Mutating a nanobody against an Actinomycetes NIPSNAP domain-containing protein

The target was a NIPSNAP domain-containing protein from Actinomycetes: MFYEIRTEHARPGRGAELARYLDETVIPLHREQGMQVVGSFTGAADTVVWIRRFEDDADRERILEAVHQDPRCAAPAAAVSALTSDPAATIRLVPTAGSALR

The starting nanobody, numbered sequentially like the target, was: QVQLVETGGGLVQPGGSLRLSCTASGFAIRNSDSRWVRQAPGKGLEWLSGILRSNNKATYADSVKGRFTISRDNAKNTLYLQMNSLQPDDTAVYFCAAYVRRRPPDLGVVLDSYYWGQGTQVTVSS

Predicted complex (target, then binder):
């Protein structure tokens, strides 16, 4: 299992708008497809971060394929792209022995 | 560097056919989950069809099933939408999109996002 830290880069001044849209629309749709979304955060410079947990690469692929083929997810993906200036960046992480997240 | 360009739109009579092309640069189209969507005047985006990188499986919205066919030509790095039996309600701007995963050297992160074309207009009218 691993965590994926996904950083969205909102256009200047659009960070709060992007965070609301992720919380109200994007994240619920991903959860409906079985994604474990651990949390979402606003950061400096109009960044918005959301953290996903996967059992393995096959689990990640299955869930993302379901999202990519879900008709309800097309307009939200376009809206996120319109609110962002750069491609989202991801980092894969594994909890330390002392981490409360498992 | 990543770019998608749609071509093949235009004016067509009801019952006619068009083939849209979406040419990718900066990545291999075979390695993306790709899709076609459209936006009719005054309407939201409608998902039409998608094709998965992993198994080349094509899926379609009920509104276009049997009339539209998604395909790709990896040698030309191009995604296609064959549209048959076109009707006035198919009038829209058509967009392709590809979900692309890239590992730039020196960044220590994966870039993992949708890229969109600029769109091509299809008008179905007498």
């Amino acid at each position: 299992m691993f965590y994926e830290i996904r950083t969205e880069h909102a256009r200047p001044g659009r960070g709060a708008e992007l965070a609301r849209y992720l919380d109200e629309t994007v994240i619920p749709l991903h959860r409906e497809q079985g994604m474990q979304v651990v949390g979402s955060f606003t950061g400096a410079a109009d960044t918005v971060v959301w953290i996903r947990r996967f059992e393995d690469d096959a689990d990640r692929e299955r869930i993302l394929e379901a999202v990519h083929q879900d008709p309800r997810c097309a307009a939200p993906a376009a809206a996120v792209s319109a609110l962002t200036s750069d491609p989202a960046a991801t980092i894969r992480l594994v909890p330390t022995a002392g981490s409360a997240l498992r | 560097q990543v770019q998608l360009v749609e071509t093949g739109g235009g004016l067509v009579q009801p019952g006619g056919s068009l083939r849209l092309s979406c040419t990718a640069s900066g990545f291999a189209i075979r390695n993306s989950d790709s899709r076609w969507v459209r936006q009719a005047p005054g309407k939201g985006l409608e998902w039409l069809s998608g094709i998965l990188r992993s198994n080349n499986k094509a899926t379609y919205a009920d509104s276009v099933k049997g009339r539209f066919t998604i395909s790709r030509d990896n040698a030309k790095n191009t995604l296609y939408l064959q549209m048959n039996s076109l009707q006035p309600d198919d009038t829209a701007v058509y967009f392709c999109a590809a979900y692309v995963r890239r590992r730039p050297p020196d960044l220590g992160v994966v870039l993992d996002s949708y890229y969109w074309g600029q769109g091509t207009q299809v008008t179905v009218s007498s």

All structures and effects on binding were computed from how a modelled interface was judged, rather than measured.

The first candidate changed Y to N at position 99 in CDR3, where the tyrosine hydrogen bonded to target R6 and lay against target H68. The prediction marked it as probably a far worse binder, so the start remained the parent sequence. N99 still touched H68 but lost the bond to R6, and binder D112 lost its backbone hydrogen bond to R6 too. A small amide probably could not replace the ring's support for the surrounding interface.

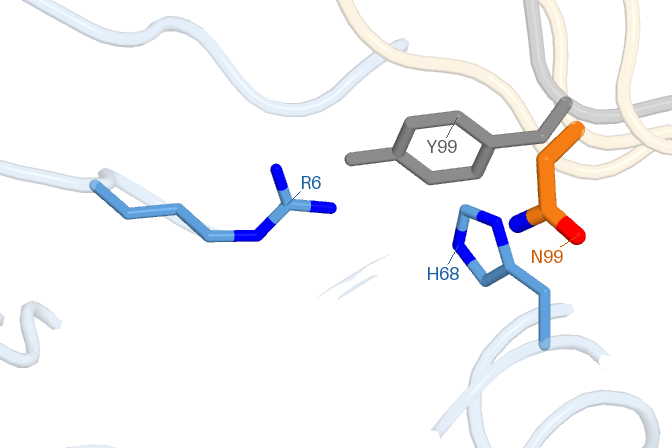
Y to N at position 99 beside target R6 and H68, with the old side chain gray, the new one orange and target residues blue. Here and below, any dashes link polar atoms that lie close in one sampled model; a bond that most other predictions lack is treated as absent in the text.

Next came D to E at position 112 in CDR3. The aspartate formed salt bridges with target R6 and R60, made backbone hydrogen bonds to R6 and A88, and sat near the like charge of E4. The thing to know about this mutation is that it strengthened the predicted interaction, and it entered the parent sequence. E112 gave up the R6 salt bridge, kept the other contacts, and added packing and a hydrogen bond with target T90. Binder R35 also gained a bond to the backbone of target H68. The longer side chain may have placed the same charge more comfortably.

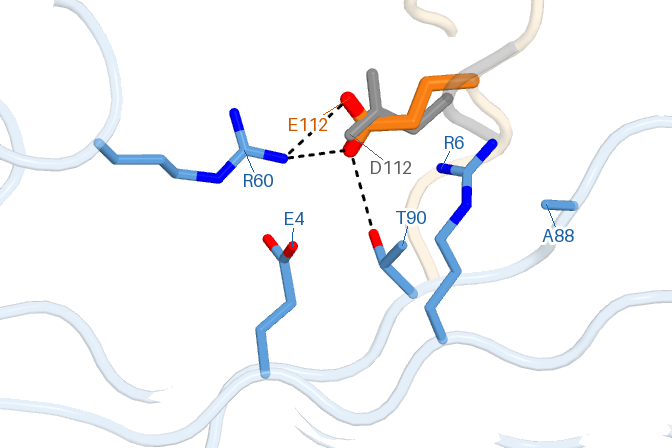
D to E at position 112, with target E4, R6, R60, A88 and T90.

S to D at position 113 replaced a CDR3 serine that rested on target P87. The predicted binding outlook was positive, and the mutation was carried forward. D113 kept P87, formed a salt bridge with target R6 and hydrogen bonded to the backbone of A88. Giving R6 an acidic partner again apparently outweighed both the nearby negative charge of target E8 and the loss of contacts from binder V110 and E112 to target T90.

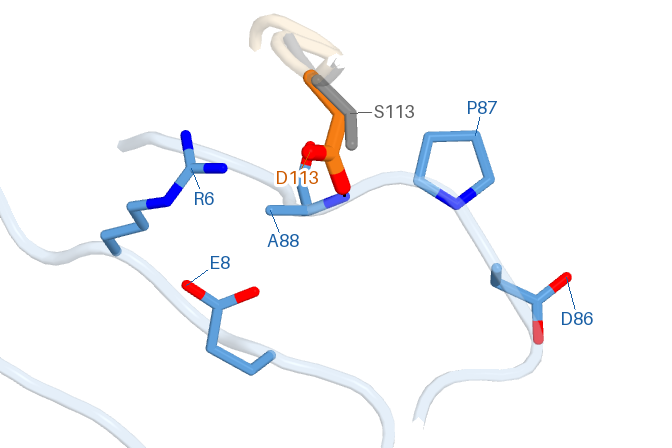
S to D at position 113, with target R6, E8, D86, P87 and A88.

R to E at position 101 reversed a CDR3 positive charge that sat close to target R60 and R92. Honestly, this mutant looked like a step backward in the prediction, and it was dropped. E101 did form a salt bridge with R60, but binder Y115 came away from target P87. Since binder E112 already paired with R60, another acid may have crowded the site and shifted the loop.

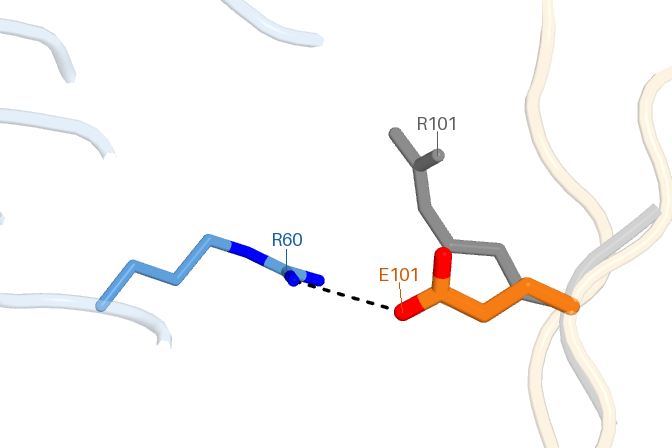
R to E at position 101, with target R60.

In CDR2, S to H at position 54 replaced a serine that hydrogen bonded to target E65. The computed verdict was probably a neutral change, and S54 stayed. The histidine touched and hydrogen bonded to target E61 instead, a turn along the same helix, which seemed an even trade.

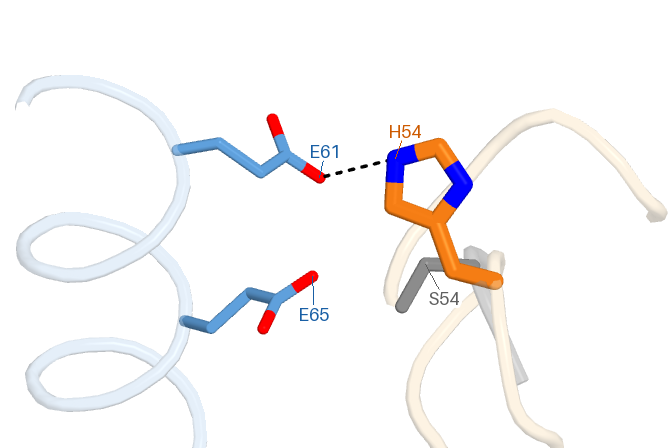
S to H at position 54, with target E61 and E65.

The next candidate combined V to I at position 109 with Y to R at position 115, both in CDR3. The valine lay against target A89 and I91, and the tyrosine against P87. The main point was that the pair weakened the modelled interaction, so neither was kept. I109 held only I91, R115 found no stable partner, and binder D113 lost its bonds to target R6 and A88. Removing the ring from the proline could have loosened this stretch, although neither mutation was tried alone.

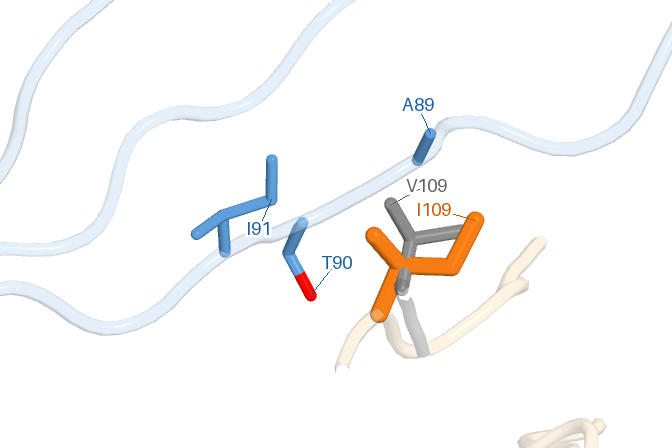
V to I at position 109, with target A89, T90 and I91.

R to W at position 35 in CDR1 came together with Y to W at position 114 in CDR3. R35 bonded to the backbone of target H68 and touched A74, while Y114 bonded to H68 and leaned on H68 and A77. The outlook for binding was computed as likely positive, and both joined the parent sequence. W35 kept the backbone bond and spread across H68, A74 and A77, while W114 kept the packing without the hydrogen bond. Broad rings plausibly suited a helical surface where small alanines left room, but the gain could only be assigned to the pair.

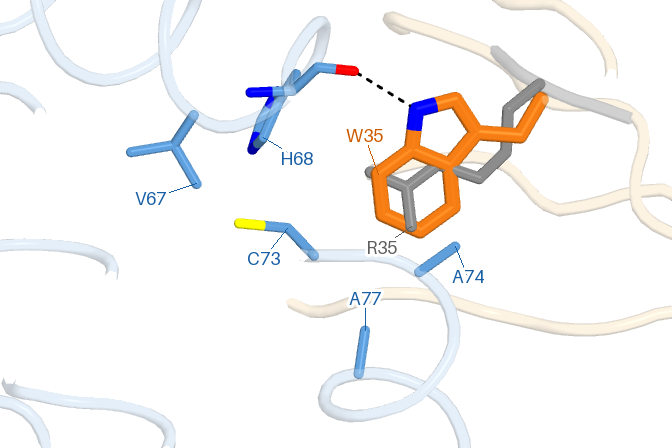
R to W at position 35, with target V67, H68, C73, A74 and A77.

Another candidate paired T to N at position 59 in CDR2 with L to V at position 111 in CDR3. The old residues touched target Q69 and A89, respectively. Frankly, the prediction looked like a wash, and the parent sequence stood. N59 bonded to the backbone of Q69 and V111 moved to target P87, so each apparently exchanged its contact for a comparable one.

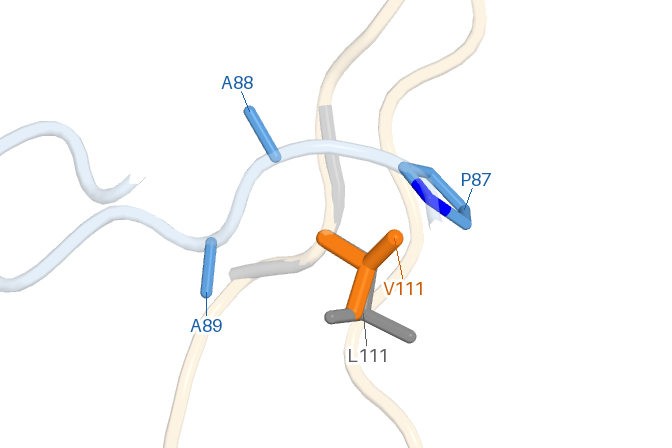
L to V at position 111, with target P87, A88 and A89.

W to S at position 114 put a small polar residue where the ring met target H68 and A77. It was predicted to be a worse binder, and W114 stayed. The serine only grazed A77, and binder W35 lost its bond to the H68 backbone along with its contacts to target A74 and A77. That suggested a large ring at 114 also helped hold W35 in place.

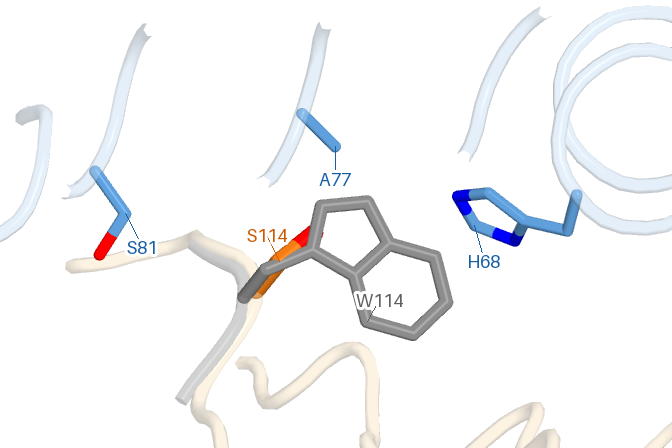
W to S at position 114, with target H68, A77 and S81.

D to N at position 33 in CDR1 was tried with R to Y at position 102 in CDR3. D33 touched and hydrogen bonded to target H68, while R102 only brushed target P87. The upshot was that the pair left the predicted interaction alone, and neither was adopted. N33 made the same contacts and Y102 had no lasting ones, so hydrogen bonding at 33 seemed not to require a charge.

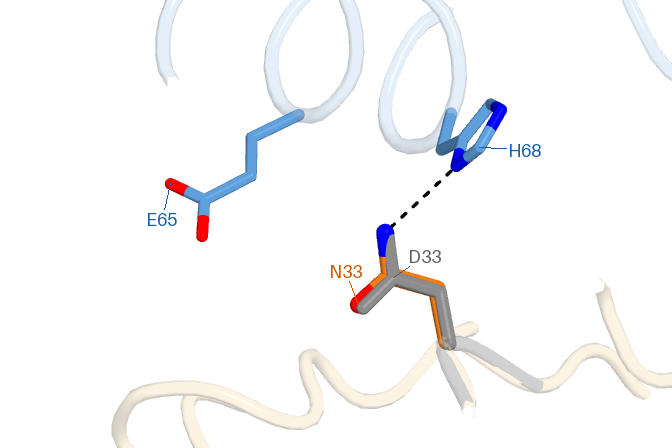
D to N at position 33, with target E65 and H68.

S to Y at position 54 again replaced the serine bonded to target E65. The modelled binding outlook was neutral, and the serine remained. Y54 made no consistent contact with the target, which implied that the original hydrogen bond contributed little.

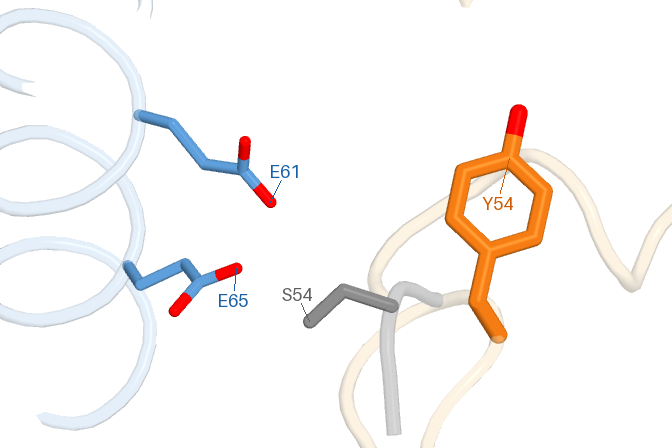
S to Y at position 54, with target E61 and E65.

Y to F at position 99 was combined with V to T at position 109. In this parent sequence, Y99 lay against target H68 without its earlier bond to R6, and V109 touched target A89 and I91. In truth, the mutant looked no different in predicted binding and was set aside. F99 kept H68, while T109 kept only A89. The tyrosine hydroxyl appeared dispensable as long as the ring remained.

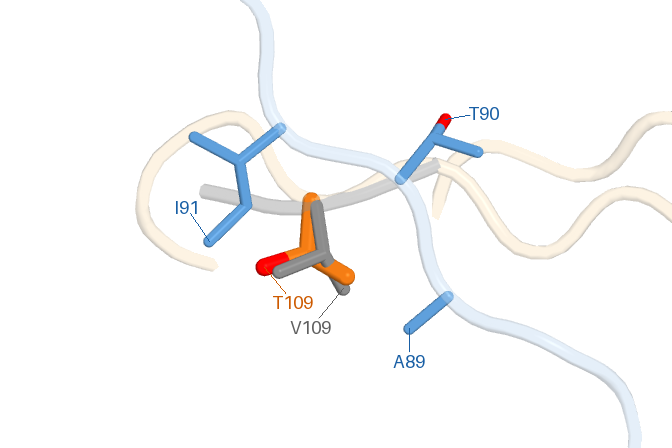
V to T at position 109, with target A89, T90 and I91.

Then came W to Y at position 35 with Y to L at position 99. W35 covered target H68, A74 and A77 and bonded to the H68 backbone, and Y99 also touched H68. The computed call was probably a much worse binder, and both were discarded. Y35 kept only its packing against H68, which L99 scarcely reached. Binder D33 lost H68 too, and binder R53 lost its salt bridge to target E61. Shrinking both side chains probably unsettled the cluster around the histidine, though their shares could not be separated.

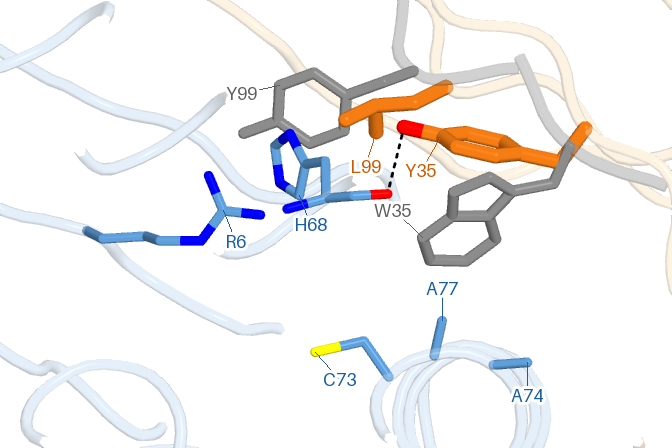
W to Y at position 35 and Y to L at position 99, with target R6, H68, C73, A74 and A77.

V to L at position 110 altered a CDR3 residue whose backbone bonded to that of target T90, a contact that came and went between models. What mattered here was that the predicted interaction stayed about the same, so V110 was retained. L110 made the same bond, and binder R101 gained a salt bridge to target E61 without evident benefit. A main-chain contact presumably cared little about the side chain.

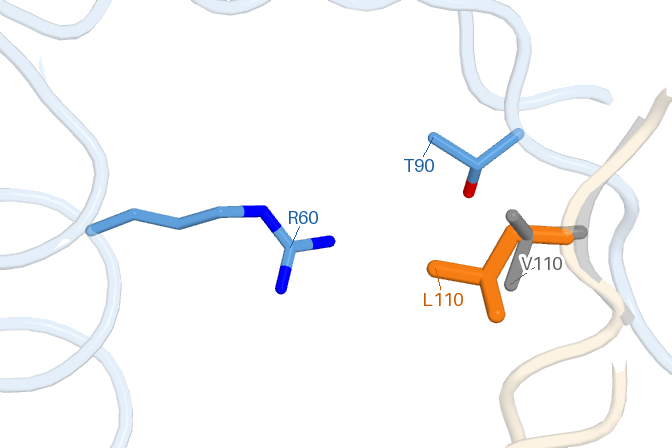
V to L at position 110, with target R60 and T90.

V to F at position 109 placed a ring where the valine met target A89 and I91. The expected effect on binding was neutral, and the parent sequence was unchanged. F109 touched the same residues, suggesting that this strand surface had room for bulk but did not reward it.

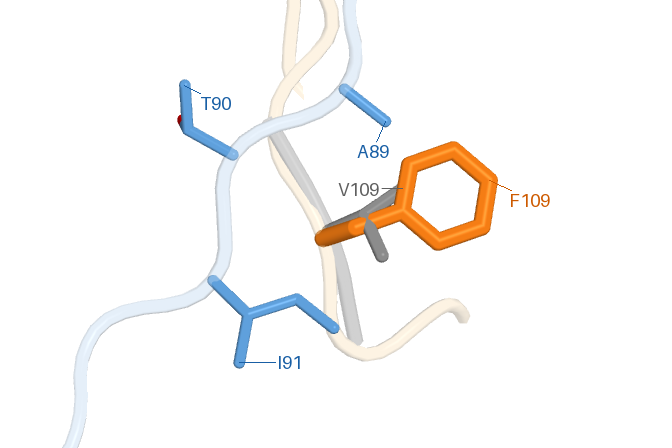
V to F at position 109, with target A89, T90 and I91.

L to M at position 111 swapped the leucine on target A89 for a flexible, unbranched side chain. Honestly, the modelled mutant looked like a wash, and it was not kept. M111 reached target P87 as well as A89, but the added contact was perhaps too superficial to matter.

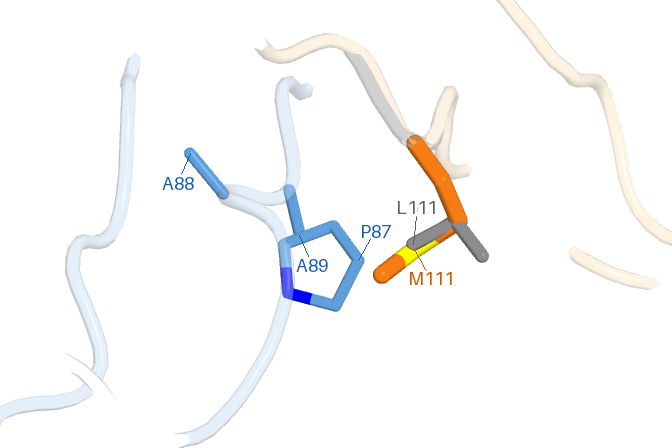
L to M at position 111, with target P87, A88 and A89.

L to I at position 111 moved the branch point of that same side chain on target A89. The prediction read as probably neutral, so leucine stayed. I111 also touched both P87 and A89, consistent with a site that accepted several nonpolar shapes.

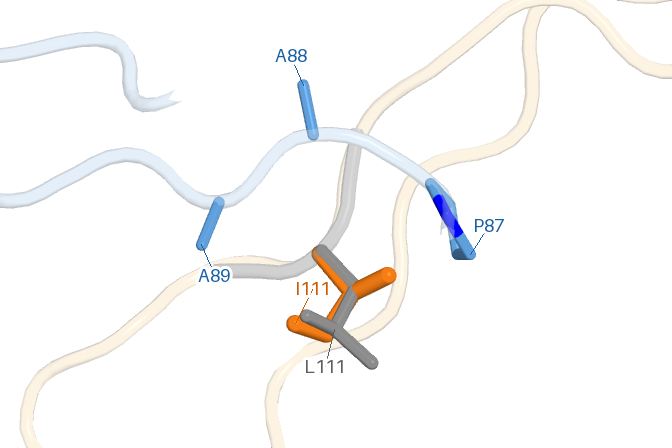
L to I at position 111, with target P87, A88 and A89.

V to F at position 110 enlarged the residue paired through its backbone with target T90. The thing to note is that predicted binding hardly moved, and valine stayed. F110 kept the backbone bond and laid its ring against T90, whose small, partly polar side chain probably offered little to bury.

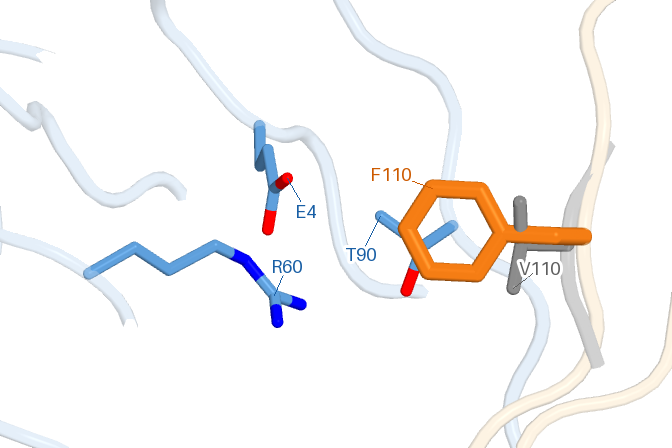
V to F at position 110, with target E4, R60 and T90.

T to N at position 59 was also tried with R to V at position 102. T59 rested on target Q69, and R102 skimmed target P87. The computed binding outlook was likely neutral, and neither was carried forward. N59 only brushed Q69 this time and V102 had no regular partner, so both positions appeared peripheral.

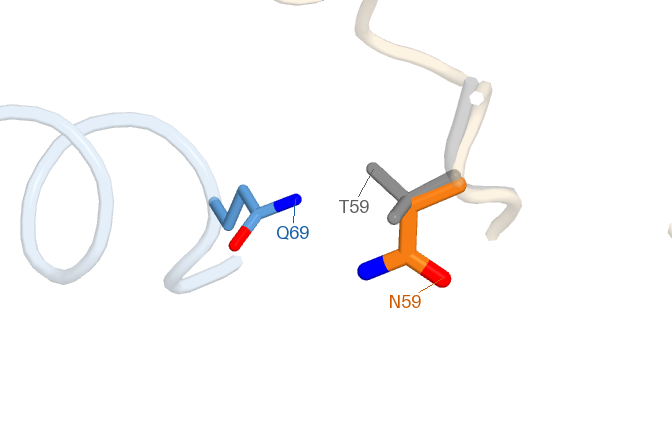
T to N at position 59, with target Q69.

The best design carried R to W at position 35, D to E at position 112, S to D at position 113 and Y to W at position 114. It was predicted to bind far better than the start, with a confidently modelled interface.

Its sequence was: QVQLVETGGGLVQPGGSLRLSCTASGFAIRNSDSWWVRQAPGKGLEWLSGILRSNNKATYADSVKGRFTISRDNAKNTLYLQMNSLQPDDTAVYFCAAYVRRRPPDLGVVLEDWYWGQGTQVTVSS

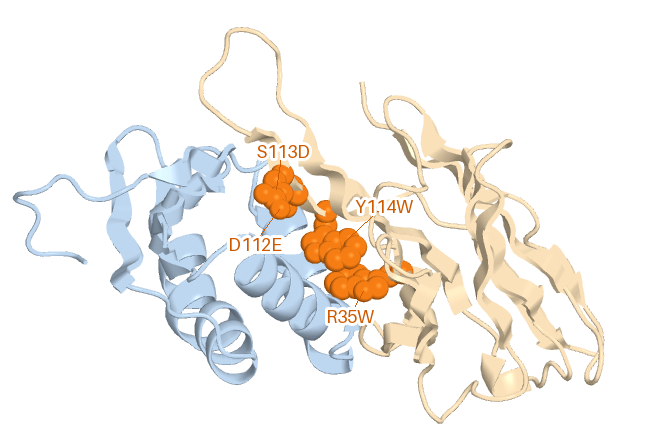
The whole final complex, with the target pale blue, the binder pale orange and side chains that differ from the start as orange spheres.

On the target's helical surface at H68, A74 and A77, the predictions favored large aromatics: tryptophans together at binder positions 35 and 114, and tyrosine or phenylalanine at 99. Position 33 accepted either aspartate or asparagine as a partner for H68. Binder framework residues L45, W47 and W116 extended the packing along the target from P71 to A78, but were never varied.

Along the target's strands and adjoining loop, the predictions favored glutamate at binder position 112 facing target R60 and aspartate at 113 facing target R6, with the CDR3 backbone bonded to target A88 and T90 and binder Y115 left against target P87. Binder positions 54, 59, 102, 110 and 111 tolerated the tested changes without gain, as did 109 except when isoleucine came with arginine at 115. Besides that pair, the changes to avoid were shrinking the aromatic cluster around H68 and putting glutamate at 101, even though it made a salt bridge.